Mutating a nanobody against a bacterial ABM domain protein

The target is a bacterial ABM domain-containing protein, possibly one domain of a longer chain.

Target sequence: MFARVITVHAQPGKIDEAATVYRDSIIPAAKNQKGFKDAMLLTDPVTGKGISVTLWETEADQKASEASGYVSQQLAKIVPLLAGPPVRESFVVSAKG

The binder is a nanobody (VHH) of 123 residues.

Starting sequence: QVQLVESGGGLVQAGGSLRLSCAASESISSFEYMGWFRQAPGPEREFVATIDIRDGLRYYRNSVKGRFTISRDNAKNTVYLQMNNMKPEDTAVYYCAARRPGSPPTRNLFDYWGQGTQVTVSS

Modelled complex:
Amino acid sequence: MFARVITVHAQPGKIDEAATVYRDSIIPAAKNQKGFKDAMLLTDPVTGKGISVTLWETEADQKASEASGYVSQQLAKIVPLLAGPPVRESFVVSAKG
Amino acid sequence: QVQLVESGGGLVQAGGSLRLSCAASESISSFEYMGWFRQAPGPEREFVATIDIRDGLRYYRNSVKGRFTISRDNAKNTVYLQMNNMKPEDTAVYYCAARRPGSPPTRNLFDYWGQGTQVTVSS
């Protein structure tokens, strides 16, 4: 199982709006992607830092979602709310509880 | 030490164009992201445009989208910012920035910064 981690920093006062977009638009779109397993958004309302974690069945499924333009389409929904660019990283899920 | 050197700043009339260059002291393929930030008097430094070096995906601040284009030349270890249809609100010091793989996530997200180049847009 594989994870895509996207770190963002929202503009002052915009982190709650970004979280609403994540819940109402990004998560539903993710559920339609092949191999999608789960998603969570972690936020720090003091700093405006956000961390999106999405879980994928296989590395191939994760990579296909990137190559298809799906990730770019979802990020376009929140980039207007950000103070800086999203930073994308990939991980193997070595343990999960 | 990574060094980033900006050039191409100056004075331009509203509606005009400038092209900024950022030369890196090493191969830009060693970075995850490169980009441009700007700082006007008073406000915090704001991102303008970034490029993910790994796949070429580009991100723009809304106020510059459609007017500014970030690009790269891997052979020259250089990132460019083409600024068209410039407005007085684009007046700022412009900074080049870069991020390595594995850097800790921080509020600024970027590890290396140039010294900045002044861009002034007159009406």

The site on the target spans strands (including T7, H9, K49 and V87 to F91), a helical stretch (including E66, S72, L75 and V79) and the loop from G84 to P86. Numbering runs sequentially along each chain and follows no antibody scheme.

Every structure described here, and every rise or fall in binding, is a computational estimate rather than a measurement. Each step applies mutations to the incumbent, the best binder so far.

1. Is predicted binding better after R54S and D55Q in CDR2, or not? Result: Not. It is worse. In the starting design, D55 forms a salt bridge with target R88, while R54 hydrogen-bonds to that residue's backbone despite their like charges. The variant cannot be placed on the target with confidence. Serine removes a possible repulsion, but giving up the hydrogen bond and the acidic partner for R88 may cost more.

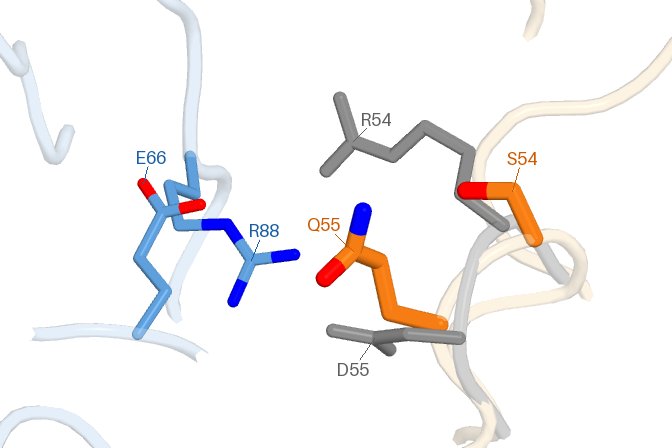
R54S and D55Q near target E66 and R88, with the variant laid onto the earlier pose; old side chains are gray, new ones orange and target residues blue. These views use one predicted model apiece and draw its polar contacts as dashes; only those that persist from model to model count as bonds in the text.

2. What is your verdict on L57M and Y59R in CDR2: tighter, looser or the same binding? Result: Much looser, by prediction. Binder Y59 rests against target L75 and P86, whereas L57 only grazes target S72 and R88. No reliable pose emerges after the change. Putting a charge where an aromatic ring meets a nonpolar patch is a plausible cause, though the methionine may contribute.

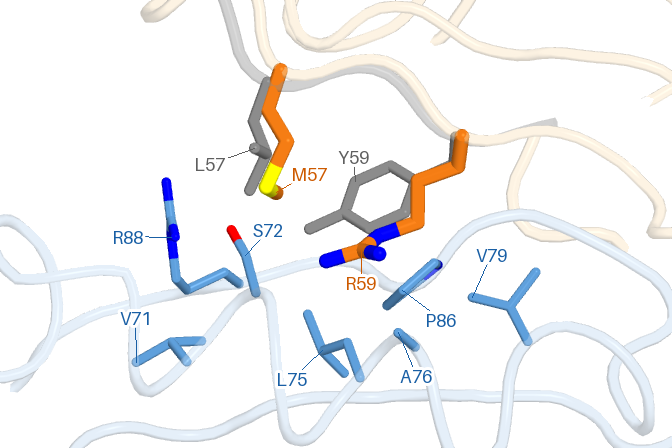
L57M and Y59R among target residues including S72, L75, P86 and R88.

3. Up, down or flat: where does modelled binding go after R99H and R107N in CDR3? Result: Down. Binder R99 lies against target V87, and the backbone of R107 hydrogen-bonds to target H9. The variant's placement is uncertain. Since asparagine could make the same backbone bond, the old contacts offer no clear explanation.

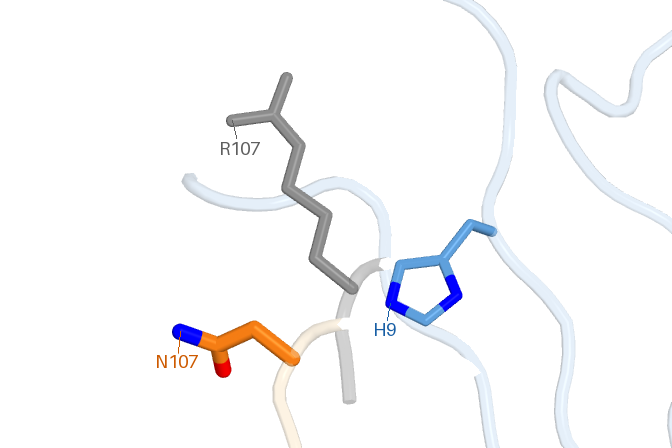
R107N beside target H9.

4. Would you expect D52W and R54Y in CDR2 to destabilise the complex? Result: Yes, it is predicted to be greatly destabilised. Both original residues engage target R88, D52 through a salt bridge and R54 through a hydrogen bond to its backbone. The variant has no dependable binding geometry. Two bulky aromatics may crowd this polar spot, and neither replaces the negative charge.

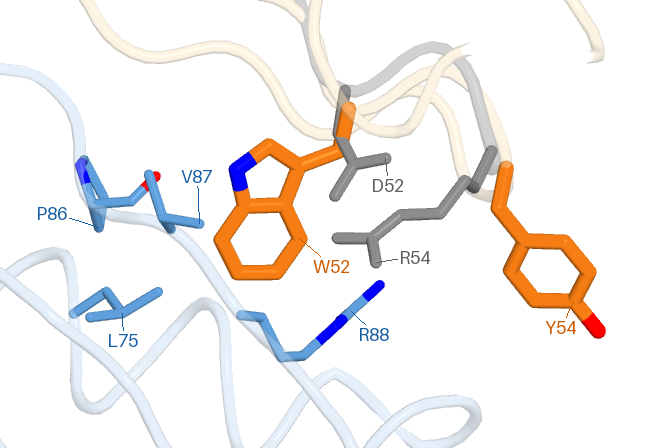
D52W and R54Y with target L75, P86, V87 and R88.

5. Do R99F and L109T in CDR3 make binding better, or not? Result: Not. It is predicted to be worse. Binder R99 and L109 both touch target V87, and L109 also reaches target T7 and H9. One side chain becomes a rigid ring and the other smaller and more polar. Either could disturb the fit against the strands, but there is no trustworthy pose to show how.

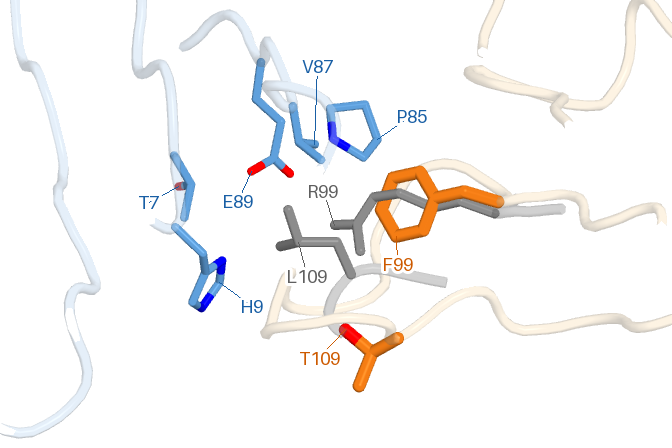
R99F and L109T with target T7, H9, P85, V87 and E89.

6. Tighter, looser or the same: what is your verdict on Y33W in CDR1 with D52P in CDR2? Result: Far looser in the prediction. Binder Y33 leans on target V87 and hydrogen-bonds to the backbone of target R88, whose charge D52 pairs with. The new contacts cannot be established. Tryptophan lacks the tyrosine hydroxyl and proline lacks the acid, so both holds on R88 are probably compromised.

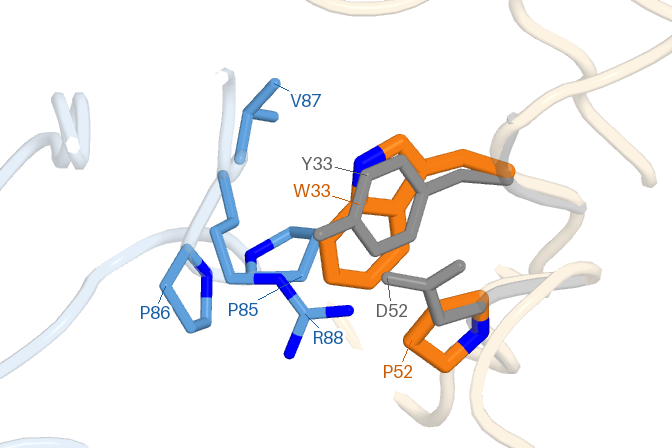
Y33W and D52P near target P85 to R88, with the variant laid onto the earlier pose.

7. Is computed binding up, down or flat after L57W in CDR2 and P105L in CDR3? Result: Up. Both old side chains make only glancing contact. Now W57 hydrogen-bonds to target S72 and lies against L75 and R88, while L105 meets target T7 and V87 and bonds through its backbone to target K49. Elsewhere, binder N62 moves from target P80 to V79, binder R107 gains a hydrogen bond to the backbone of target T47, and binder L109 loses its packing against target H9. Fuller coverage of two loosely contacted patches may explain the gain, which belongs to the pair. This variant becomes the incumbent.

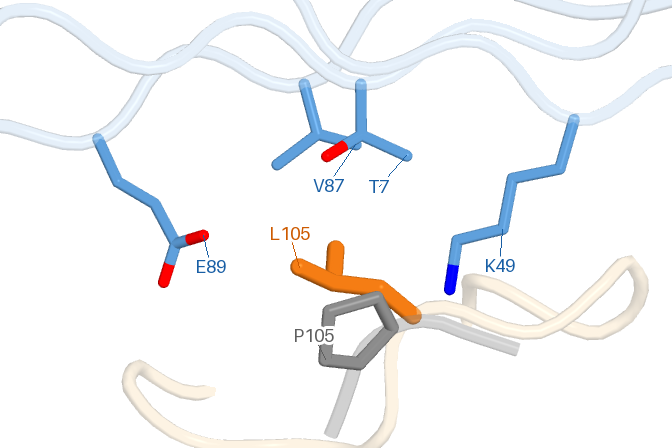
P105L with target T7, K49, V87 and E89.

8. Would you expect E32A in CDR1 and R99M in CDR3 to destabilise the complex? Result: No, it is predicted to be stabilised. Binder E32 sits near the like charge of target E89, while A32 makes no lasting contact. M99 settles against target V87, which R99 only skims in the incumbent. The pose shifts, bringing binder Y33, F47 and P104 against target R88, V79 and V5, respectively. Binder R54 loses its hydrogen bond and N62 its packing, and D55 moves away from target E66. Less repulsion and a better nonpolar match may both help. Both mutations are carried forward.

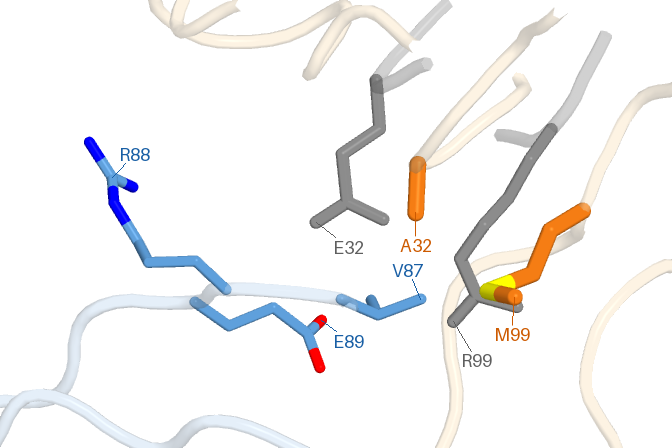
E32A and R99M beside target V87, R88 and E89.

9. Is binding better after D55P in CDR2 and P104D in CDR3, or not? Result: Not. The prediction is far worse. Binder D55 pairs with target R88, and P104 nestles against target V5 and F91 while its backbone bonds to target K49. No convincing pose is found for the variant. The pair removes an acid from beside a positive charge and adds one beside nonpolar side chains, and either could be costly.

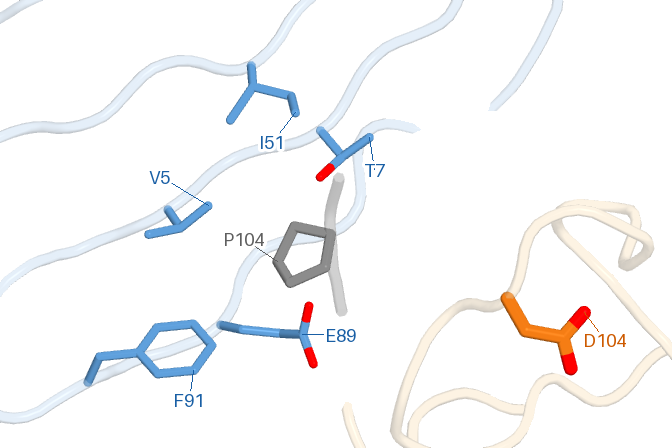
P104D near target V5, T7, I51, E89 and F91, with the variant laid onto the earlier pose.

10. What is your verdict on W57L in CDR2 and L105P in CDR3: tighter, looser or the same? Result: Predicted binding is much looser. These mutations undo step 7 while keeping step 8. In the incumbent, W57 covers target L75 and R88, and L105 touches target I51 and makes a backbone bond to target K49. Without them the binder's placement becomes uncertain, which supports the value of the pair without separating its members.

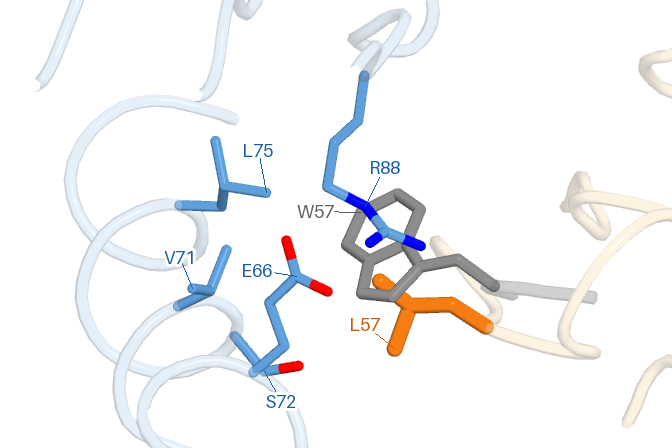
W57L with target E66, V71, S72, L75 and R88.

11. Up, down or flat: how does binding move after Y59I in CDR2 and L105K in CDR3? Result: Down, as modelled. Binder Y59 spans target L75, V79 and P86, but I59 reaches only P86. K105 keeps neither of the leucine's contacts with target K49 and I51. The pose shifts, and although binder W57 regains its bond to target S72, the packing that binder Y33, F47 and P104 gained in step 8 disappears. The thinner nonpolar contact probably outweighs the recovered bond.

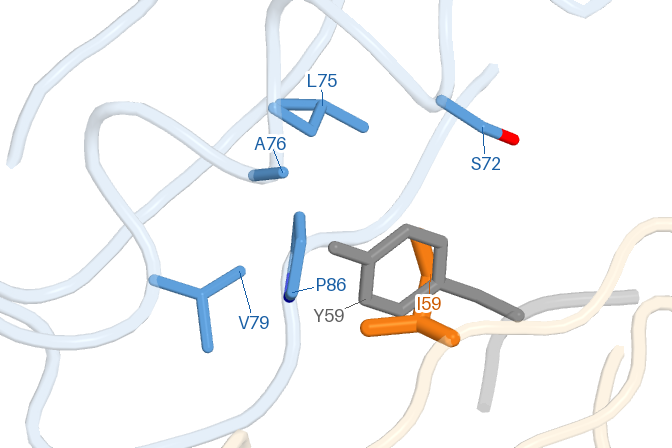
Y59I with target S72, L75, A76, V79 and P86.

12. Would you expect D55E in CDR2 and F110I in CDR3 to destabilise the complex? Result: Yes, a large loss of stability is predicted. E55 keeps the charge of D55 but not its salt bridge to target R88, and I110 loses the faint contact of F110 with target P85. Binder D52 also lets go of R88, while Y59 loses target V79 and R107 loses its backbone bond to target K49. Side-chain length may matter as well as charge at position 55, though F110I could share the blame.

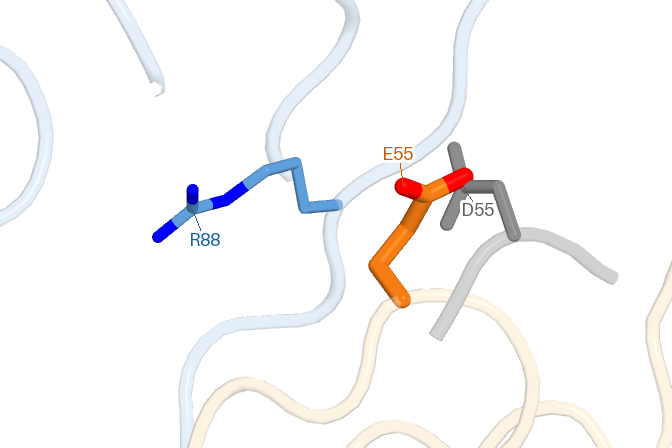
D55E beside target R88.

13. Do P104G and L109Y in CDR3 improve predicted binding, or not? Result: Not. It is worse. Binder L109 contacts only target H9, whereas Y109 lies across T7, H9 and V87 and hydrogen-bonds to H9. However, G104 merely brushes target T7 and K49, giving up the proline's backbone bond and its packing against target V5 and F91. Binder R107 loses its links to target K49 and E89. The tyrosine's added contacts apparently fail to offset the losses along the loop.

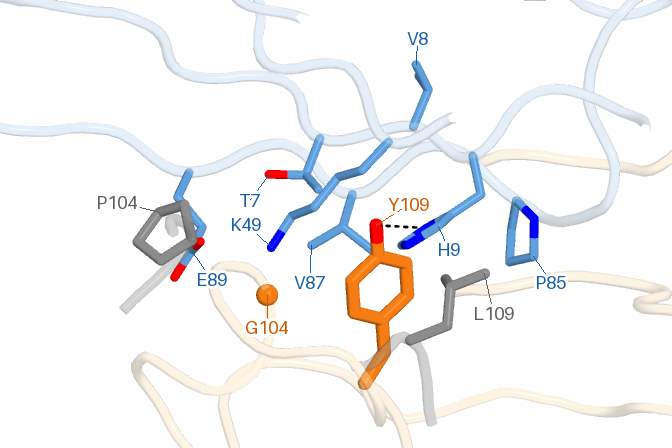
P104G and L109Y among target residues including T7, H9, K49 and V87.

14. Tighter, looser or the same: how do you judge W57N in CDR2 with P104A in CDR3? Result: Far looser, by computation. Binder W57 rests on target L75 and R88, and P104 on target V5 and F91. Both replacements are smaller, and the variant has no well-defined pose. Removing nonpolar surface from two separate patches is a likely cause, and alanine may also leave the loop more flexible.

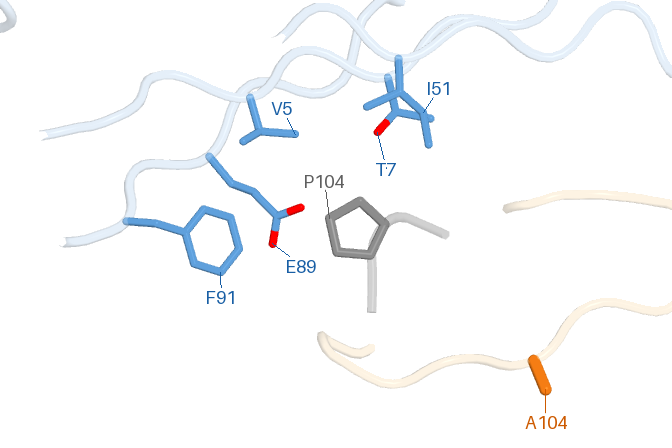
P104A near target V5, T7, I51, E89 and F91, with the variant laid onto the earlier pose.

15. Is expected binding up, down or flat after Y33V in CDR1 and D55W in CDR2? Result: Sharply down. Binder Y33 lies against target V87 and R88 and bonds to the R88 backbone, while D55 pairs with the R88 side chain. The variant cannot be positioned reliably. Valine has neither the reach nor the hydroxyl of tyrosine, and tryptophan has no charge, so the grip around R88 probably suffers twice.

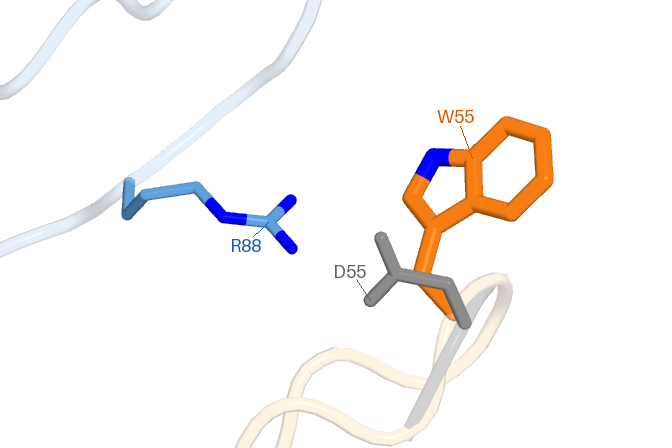
D55W beside target R88, with the variant laid onto the earlier pose.

16. Would you expect T106V and L109G in CDR3 to destabilise the complex? Result: No, it is predicted to be greatly stabilised. V106, like the threonine before it, hardly meets target K49, and G109 only skims target H9, where leucine made fuller contact. The contacts do not explain this gain. Glycine might let the loop adopt a less strained shape, but that is conjecture, and valine may matter too. Both mutations pass into the new incumbent.

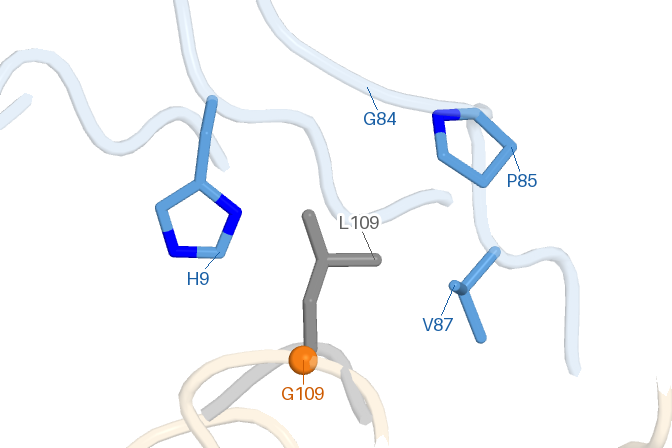
L109G with target H9, G84, P85 and V87.

17. Is binding better after L105V and R107Y in CDR3, or not? Result: Not. It is modelled as far worse. V105 keeps the backbone bond to target K49 and adds contact with target T7 and V87. Binder R107 holds target K49 through its backbone and E89 through a salt bridge, whereas Y107 makes a backbone bond to target H9 and lies against H9 and A83. The pose shifts, and binder P104 loses its hold on target V5, K49 and F91. The new contacts seem a poor exchange for the loop's former anchors.

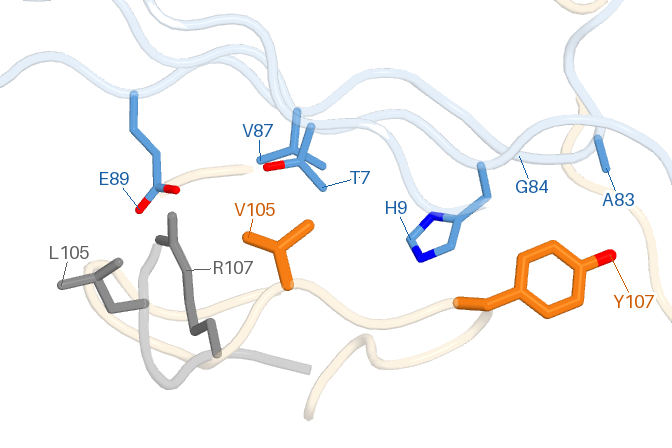
L105V and R107Y with target T7, H9, A83, G84, V87 and E89, with the old binder laid onto the new pose.

18. What is your verdict on Y33S in CDR1 and R107Y in CDR3: tighter, looser or the same? Result: Much looser, as predicted. Serine is probably too short to reproduce the contacts of Y33 with target V87 and R88, and tyrosine cannot replace the salt bridge from R107 to target E89. No credible pose emerges. The outcome fits the earlier losses involving these positions, although neither is changed alone.

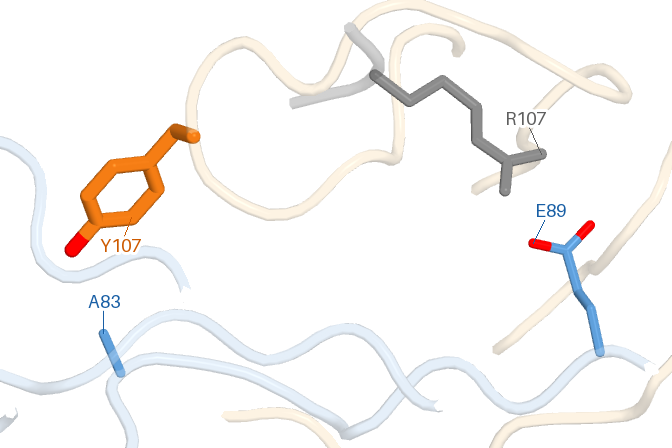
R107Y near target A83 and E89, with the variant laid onto the earlier pose.

19. Up, down or flat: where does computed binding go after D52P in CDR2 and N108F in CDR3? Result: Far down. Binder D52 forms a salt bridge with target R88, while N108 has only marginal contact with target H9 and K49. The variant's binding geometry is unresolved. As in step 6, proline removes the acid and may distort CDR2, though the added bulk of phenylalanine could also interfere.

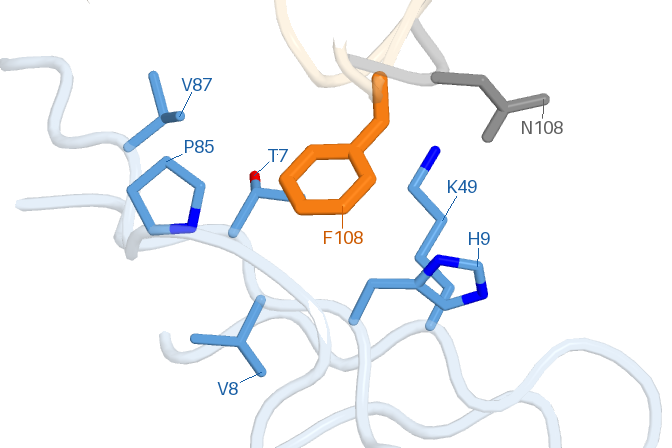
N108F among target residues including T7, H9, K49 and V87.

The best design overall is the incumbent from step 16, which carries E32A, L57W, R99M, P105L, T106V and L109G. It is predicted to bind far better than the starting nanobody, and its interface is modelled with confidence.

Final sequence: QVQLVESGGGLVQAGGSLRLSCAASESISSFAYMGWFRQAPGPEREFVATIDIRDGWRYYRNSVKGRFTISRDNAKNTVYLQMNNMKPEDTAVYYCAAMRPGSPLVRNGFDYWGQGTQVTVSS

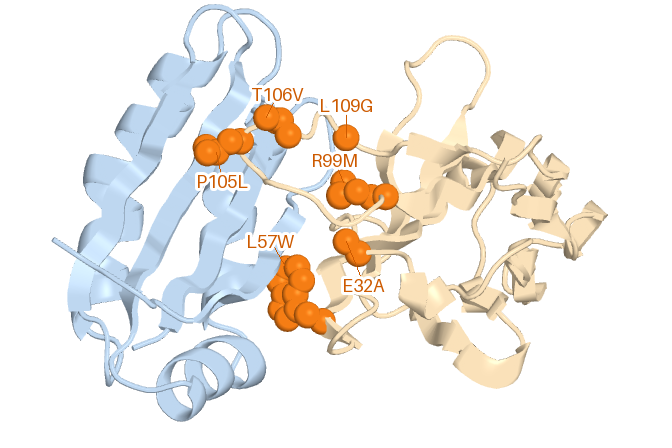
The whole final complex, with the target pale blue, the binder pale orange and the side chains that differ from the start as orange spheres.

What does this target want from a binder? Because the mutations come in pairs, preferences at single positions are inferences. The predictions favor surrounding target R88 with short acids at binder positions 52 and 55, a tyrosine at 33 that also bonds to its backbone, and a tryptophan at 57. In the final design, D55 also pairs with target K63, although it lies near the like charge of target E66.

On the nonpolar surface, the predictions favor broad hydrophobic side chains. Binder W57 and Y59 cover target L75, Y59 extends to target V79 and P86, and M99 meets target V87. Framework residues F37, F47 and T50, which remain untested, gather around target P85. In CDR3, the favored arrangement has proline at 104 against target V5 and F91, arginine at 107 paired with target E89, and backbone bonds from P104, L105 and R107 to target K49. Valine at 106 and glycine at 109 are favored together despite making little contact.

The predictions favor avoiding an acid at binder position 32, near target E89, and charged side chains at 59, 104 and 105. They also disfavor pairs that replace either aspartate, even with glutamate at 55, or shrink the aromatics at 33, 57 and 59. Extra CDR3 contacts bring no predicted benefit when they come at the expense of those made by P104 and R107.